# Reading the interface of a minibinder against a MarR family regulator

The starting design is a helical minibinder of 85 residues. Its target is a MarR family transcriptional regulator from Peptostreptococcaceae.

Target sequence: MNRKDLLQKILVFKRNLSFTYYKFLSTPHEYYPGEKMHMREVHVITEIGEGGLDNISELSERLNITKGAVSQYLKKLEKKGFIERVQESEDKRQYSVRLTEKGKELDKIHTKYDEEQYAKACPFFNEFTEEELELICRFEARFAEFGEEMLKYEKDENSDWGKNYI

Starting binder sequence: ELSIFQQMILANFLADAEAYADDDDDFSDDEIFEELFRQYFGGVDDDDDDDDDEDSKYPFFSKKQKKELYPEFKKYFKKLRKELQ

Structure prediction before any mutation:
């Protein structure tokens, strides 16, 4: 299998993984007893954390979601009783968020769940050595750079570039 | 037709659209789509310039590319909104 074929397989795997991840994000699950929630609502909770968050615009960048989506998730979490808003300055548009006791409980539940999932993941990849995993990490970092370059520089969708490398 | 990279962006776009899936009807589907598309790519027919595009998540798509992306993204967005109803 040549370099072009390998890179094409990798791109197809990444596209398919993006849609698999979207399915996880779009499917509600009972992340808190009695509450069906989206995974990104839980991610917002963990990013706020016990210390709270004074600048909610940071959530958009940290979670790689739009500011509009952040606003919607915060609205849902407040309605469900997981967070509360606090206006801390004269600027009426600036406010901070804090977890309620219910929100802190959810944060702890998710942290424990994540630790368990990480523990399950290690044996799933036992066929790879540490050196091979380090190589994969370097490839993924380089692929992220490639993706950013592709998106920054306009590409004619009808060009031969993708056909020659994908 | 979307490239493989554009399909990866579409997956993220649809995931952000899920944030608007609650029973709150403050925004029409058209309003939600236009705001998301603007946040991702900037305006398609914005007659005033590149500054708004630089605030978008992917600011370097050409006007031609955005005009090609718009109908494809809108198609999948409408499908998602219909399934959420």
């Amino acid at each position: 299998m040549n370099r072009k074929d390998l890179l094409q397989k990798i791109l197809v795997f990444k596209r398919n993984l993006s849609f698999t991840y979207y399915k996880f994000l779009s499917t509600p699950h009972e992340y808190y007893p009695g509450e069906k929630m989206h995974m990104r609502e839980v991610h917002v909770i963990t990013e706020i954390g016990e210390g709270g968050l004074d600048n909610i615009s940071e959530l958009s960048e940290r979670l790689n979601i739009t500011k509009g989506a952040v606003s919607q998730y915060l609205k849902k979490l407040e309605k469900k009783g997981f967070i509360e808003r606090v206006q801390e300055s004269e600027d009426k548009r600036q406010y901070s968020v804090r977890l309620t006791e219910k929100g802190k409980e959810l944060d702890k539940i998710h942290t424990k769940y994540d630790e368990e999932q990480y523990a399950k993941a290690c044996p799933f990849f036992n066929e790879f050595t540490e050196e091979e995993l380090e190589l994969i990490c370097r490839f993924e970092a380089r692929f992220a750079e490639f993706g950013e370059e592709m998106l920054k520089y306009e590409k004619d969708e009808n060009s031969d570039w993708g056909k020659n490398y994908i | 037709e979307l490239s493989i990279f554009q399909q990866m962006i579409l997956a993220n776009f649809l995931a952000d659209a899920e944030a608007y899936a609650d029973d709150d009807d403050d925004f029409s589907d058209d309003e939600i789509f236009e705001e998301l598309f603007r946040q991702y790519f900037g305006g398609v027919d914005d007659d005033d310039d590149d500054d708004d595009d630089e605030d978008s998540k992917y600011p370097f798509f050409s006007k031609k590319q955005k005009k090609e992306l718009y109908p494809e993204f809108k198609k999948y967005f409408k499908k998602l909104r219909k399934e959420l109803q």

All structures and outcomes here are computed predictions, untested by experiment.

Binder helix 1 supplies most of the interface. Its I4, M8, A11 and L14 lie along the target helix that runs from L11 to Y22, while F5 reaches target M150. Farther along, binder D16 forms a salt bridge with target R40, and A19 rests against target A69 and Y73. On binder helix 2, Q39 and Y40 meet target T66. A long binder loop touches target N64 and L151, then leads into helix 4.

Every mutation is in the binder. Each mutant is built on, and compared with, the best design so far, called the incumbent.

## The loops and helix 4

A21L/K57R likely makes a looser binder than the starting design. Binder A21 only grazes target K76, and leucine finds no steady partner. R57 keeps the lysine's hydrogen bond to the backbone of target N64, adds another to that residue, and extends to target I65 and T66. Elsewhere, binder Q39 loses its hydrogen bond to the target K67 backbone. The richer contacts at 57 bring no net benefit, and both mutations are dropped.

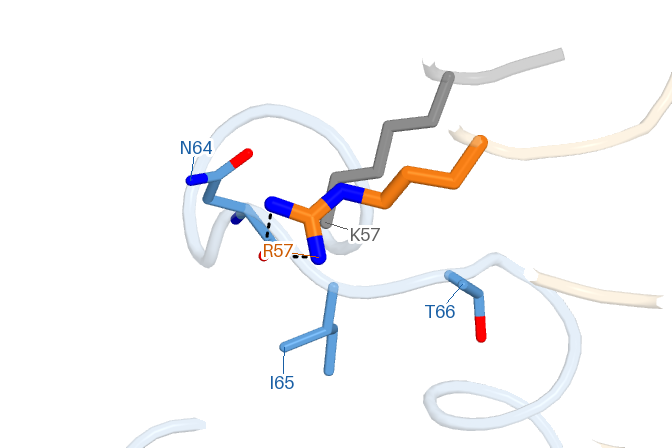
K57R beside target N64, I65 and T66, with the old side chain in gray, the new one in orange and target residues in blue. In every panel, a dashed line is a polar contact in that particular model; the text goes by what most predictions agree on, which may be fewer bonds.

The mutant Q65K/L80K is predicted to be affinity-enhancing. Binder Q65 merely brushes target K155, whereas K65 forms a salt bridge with target E154 and hydrogen bonds to the backbone of target Y153 and S159. A long, positively charged side chain plausibly suits this acidic tail. Binder L80 hardly reaches target Y22, but K80 lies against it and hydrogen bonds to target S26. Binder S3 also gains target G162 and K163, and I4 gains target V12. Either lysine could be responsible, and both enter the new incumbent.

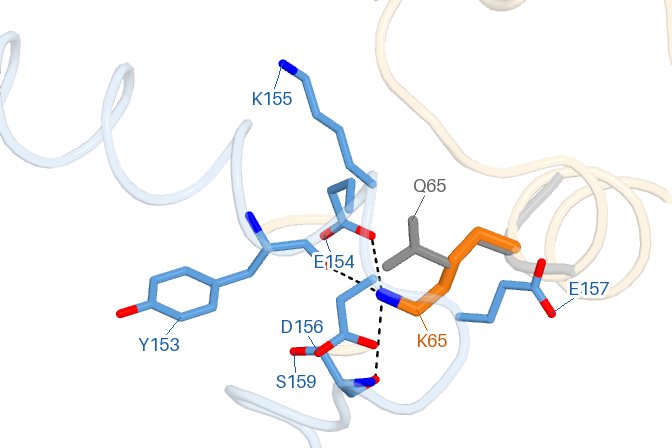
Q65K with target Y153 through E157 and S159.

## Helix 1 and its neighbors

A11D/A19G greatly weakens predicted binding. Binder A11 fits against target S18 and F19, while aspartate leaves them for target Y22. Binder G19 keeps a backbone hydrogen bond to target Y73, but loses the one to K76 and the alanine's packing on A69 and Y73. A charge beside an aromatic surface may be costly, as may a glycine that removes a methyl group and loosens the helix. The incumbent keeps both alanines.

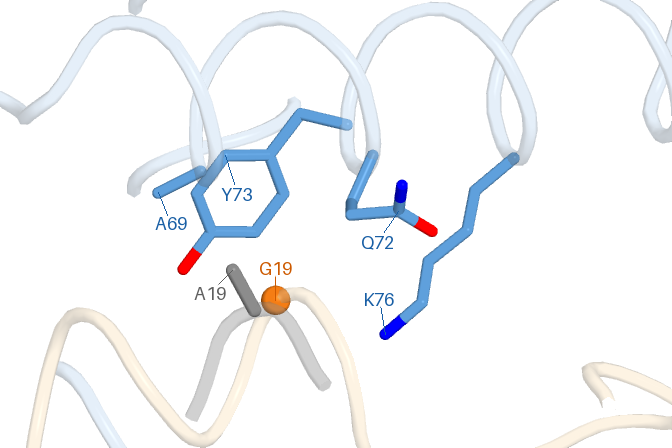
A19G with target A69, Q72, Y73 and K76.

The Y20F/K65Q change sharply decreases the binder's computed affinity. Binder F20 retains the tyrosine's contact with target Q72 and adds G68. Binder Q65 still touches target E154 and hydrogen bonds to its backbone, but the salt bridge and the bonds to target Y153 and S159 disappear. This supports a role for K65, although the missing hydroxyl at 20 may also matter. Neither mutation is kept.

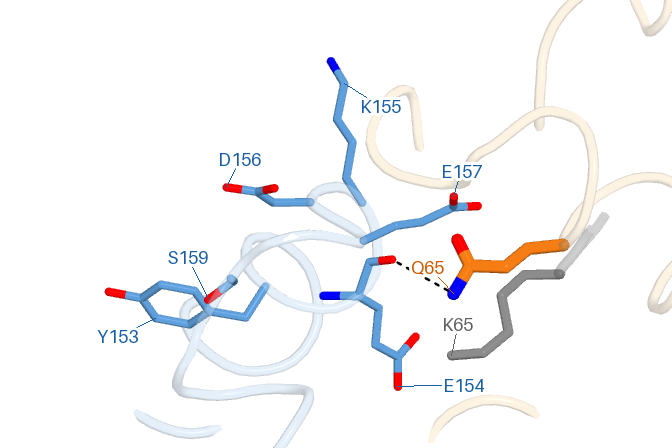
K65Q with target Y153 through E157 and S159.

After E18G/Y40Q, modelled binding is much reduced. Binder E18 contacts target S26 and H38 and hydrogen bonds to the histidine, while glycine only skims H38 and K76. Binder Q40 touches target T66 as the tyrosine does, but without an aromatic ring. Lost packing or a less stable helix 1 could explain the decline, though the two mutations cannot be separated. The incumbent stands.

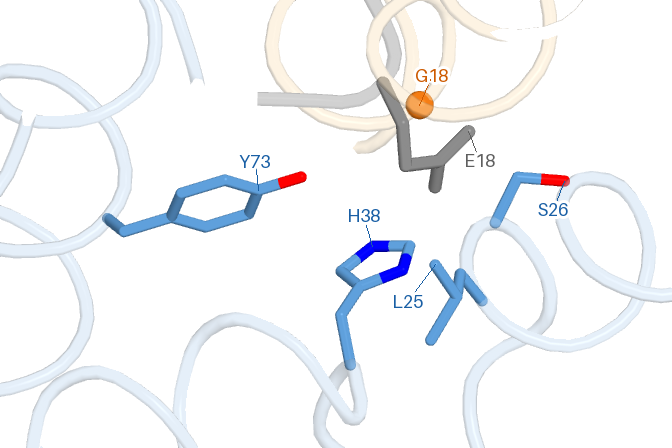
E18G with target L25, S26, H38 and Y73.

## Around the target's C-terminal tail

With K64Y/E83I, predicted binding is down against the incumbent. Lysine and tyrosine at binder position 64 both lie against target E157, but tyrosine has no positive charge to complement it. Neither residue at 83 makes steady contact with the target. Binder K80 also loses its hydrogen bond to target S26. The cost may be electrostatic or indirect, and the pair is discarded.

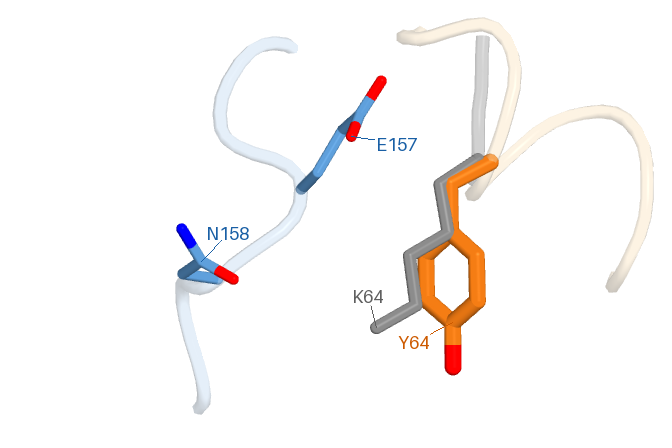
K64Y beside target E157 and N158.

S3M/A21Y likely leaves the binder neither tighter nor looser. Binder M3 trades the serine's contacts with target G162 and K163 for one with D160. Binder Y21 makes the same backbone hydrogen bond to target K76 as alanine, an interaction that needs no particular side chain. The extra bulk offers no evident advantage and is not adopted.

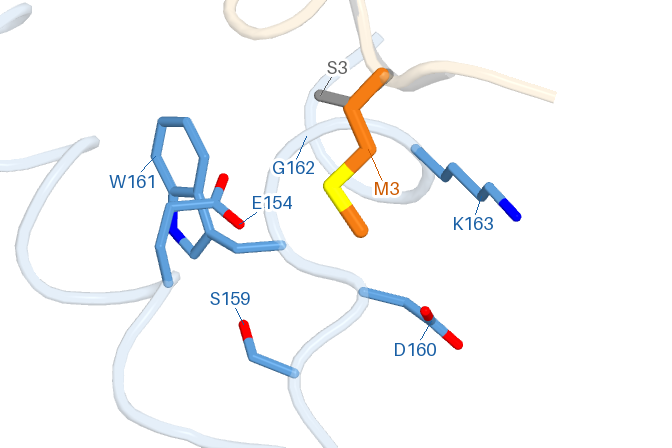
S3M with target E154 and S159 through K163.

The mutant Y40F/F60E is classed as affinity-enhancing in the predictions. Binder F40 still packs against target T66, so the hydroxyl appears dispensable. Binder E60 preserves the phenylalanine's backbone hydrogen bond with target K155 and touches target L151. A negative charge near that lysine may help, though no salt bridge is seen. Meanwhile, binder F5 shifts from target L151 to L11, F143 and F146. Those same new contacts appear with Y20F/K65Q and K64Y/E83I, so they cannot alone explain the gain. Both mutations are carried forward.

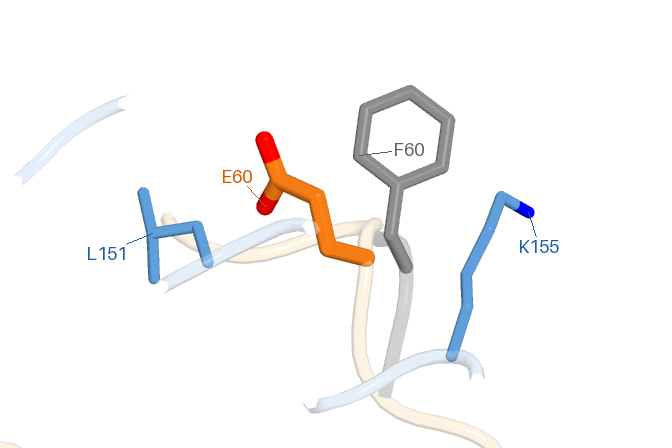
F60E beside target L151 and K155.

## Along helix 1 and its flanking loops

E18L improves predicted binding. The binder gives up the glutamate's hydrogen bond to target H38, and leucine instead settles against target Y22, L25 and S26. Binder K80 also loses a hydrogen bond to target Y22. Because this mutation comes alone, the credit belongs to it. The likely reason is that an aromatic ring and a leucine make a better home for a nonpolar side chain than for a carboxylate. This also fits the earlier glycine, which has nothing to offer the patch. L18 joins the incumbent.

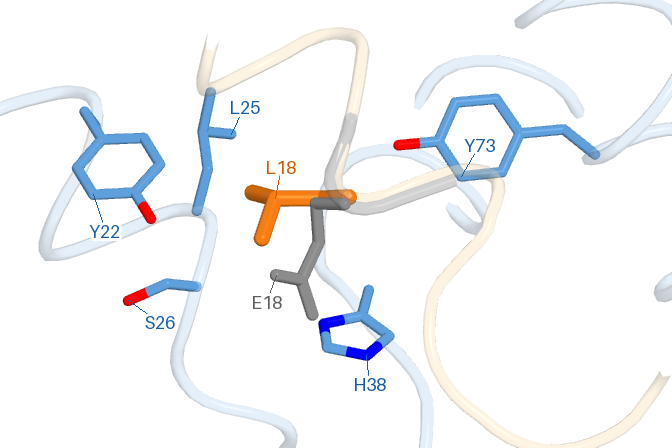
E18L with target Y22, L25, S26, H38 and Y73.

The S3T change does not appreciably alter computed affinity. Threonine touches target G162 and K163 just as serine does, and its added methyl group finds no new partner. The binder retains S3.

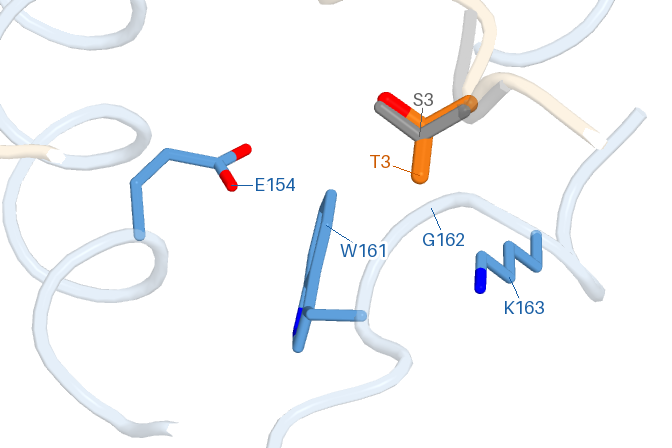
S3T with target E154, W161, G162 and K163.

Binding after A11R/F61L is tentatively predicted to be reduced. Binder R11 keeps target S18 and F19 and extends to Y22, while binder L61 touches target E154 as phenylalanine does. However, binder S3 loses target G162 and K163, and I4 loses target V12. A long, charged residue at 11 may disturb the seating of helix 1. Both charged replacements for A11 occur in poorer mutants, but each comes with a second mutation, so a preference for alanine remains an inference. The incumbent is unchanged.

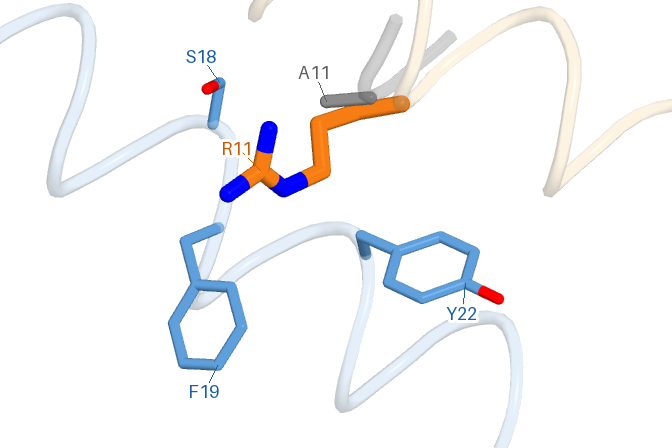
A11R against target S18, F19 and Y22.

For S3T/F27Y, modelled binding is flat against the incumbent. Binder T3 again keeps target G162 and K163. Either ring at binder position 27 only grazes target Q72, and the new hydroxyl gains no bond to the target. Neither mutation is retained.

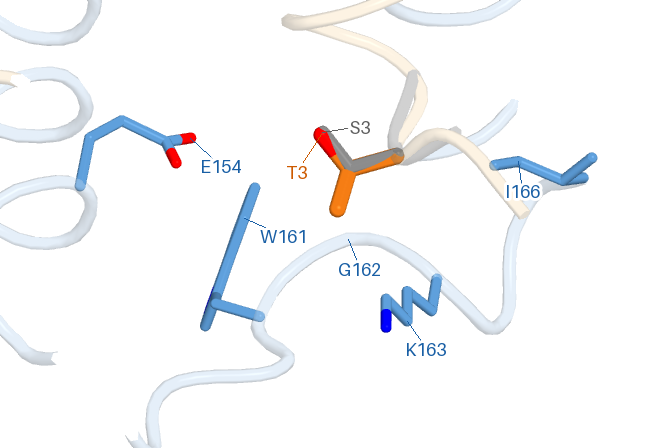
S3T, from the S3T/F27Y mutant, with target E154, W161 through K163, and I166.

## Helices 4 and 2

K66R is expected to bind about as tightly as the incumbent. The positive charge is conserved, and neither side chain has a steady target partner, although binder K65 is right next door. The lysine stays.

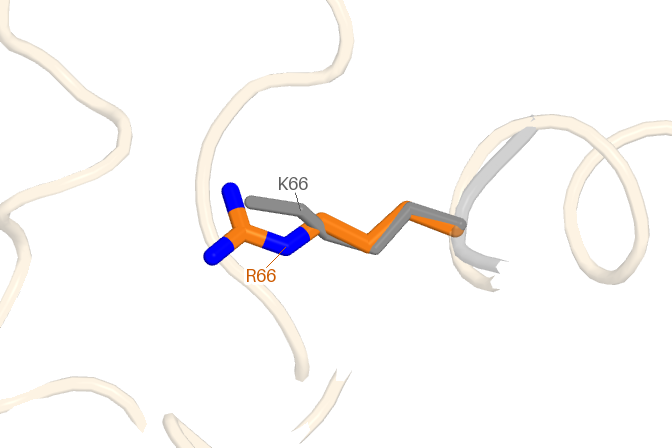
K66R, with no target residue near enough to be drawn.

The mutant S3T/L84N is predicted to be affinity-neutral. Binder T3 repeats the serine's contacts. Binder L84 scarcely reaches target S26, whereas asparagine hydrogen bonds to target Y22. An exposed hydrogen bond may do little more than replace one with water, and this pair is set aside.

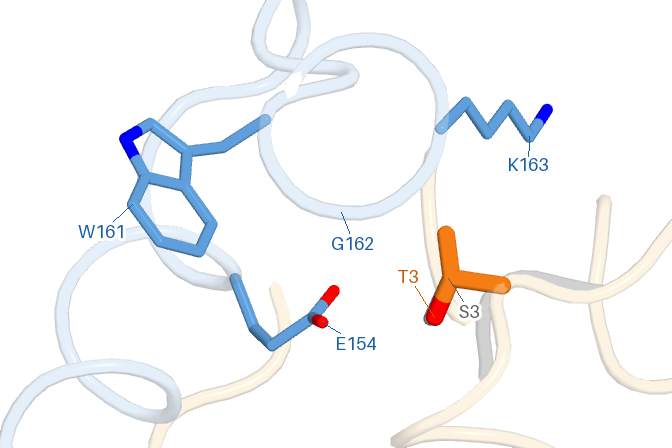
S3T, from the S3T/L84N mutant, with target E154, W161, G162 and K163.

E34D has no clear effect on predicted binding. Shortening this acidic side chain on binder helix 2 leaves it, as before, without steady target contact. Binder F5 picks up target G147 to no evident benefit, and E34 remains.

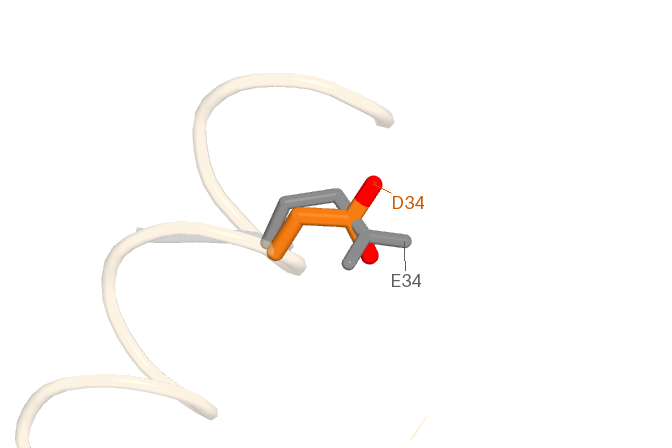
E34D, with no target residue within drawing range.

## The whole interface

The best design carries E18L/Y40F/F60E/Q65K/L80K. It is predicted to bind far better than the starting design, and its interface is modelled with confidence.

Final binder sequence: ELSIFQQMILANFLADALAYADDDDDFSDDEIFEELFRQFFGGVDDDDDDDDDEDSKYPEFSKKKKKELYPEFKKYFKKKRKELQ

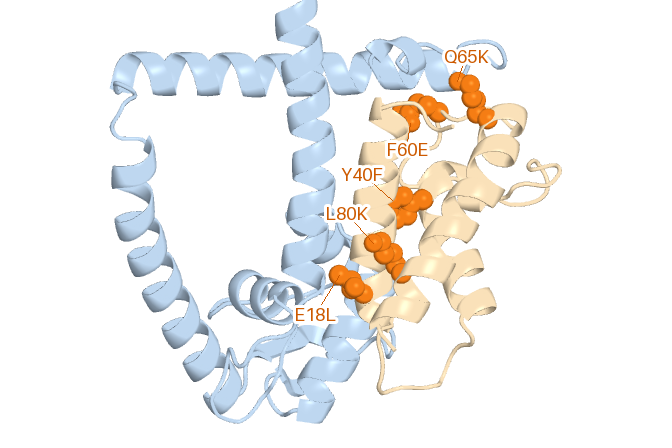
The final complex, with the target in pale blue, the binder in pale orange and side chains that differ from the start as orange spheres.

The predictions favor a largely nonpolar face on binder helix 1. The clearest evidence is for leucine at 18, against target Y22, L25 and S26. Small alanines appear to suit 11, beside target S18 and F19, and 19, beside target A69 and Y73. Binder I4 and F5 cover the surface around target L11, F143 and F146, while D16 pairs with target R40 and Q39 bonds to the backbone of target K67 and G68. These four are never varied, so their importance is inferred from structure alone.

Around that face, the predictions favor lysine at binder position 65 for target E154 and the nearby backbone, glutamate at 60 near target K155, phenylalanine at 40 on target T66, and lysine at 80 on target Y22. They also support keeping binder Y20 and K64. All of these preferences come from paired mutations.

The changes to avoid, with the same caveat, are charge at binder position 11, glycine at 18 or 19, and loss of the positive charge at 64 or 65. Conservative swaps at 3, 27, 34 and 66 are predicted to offer little.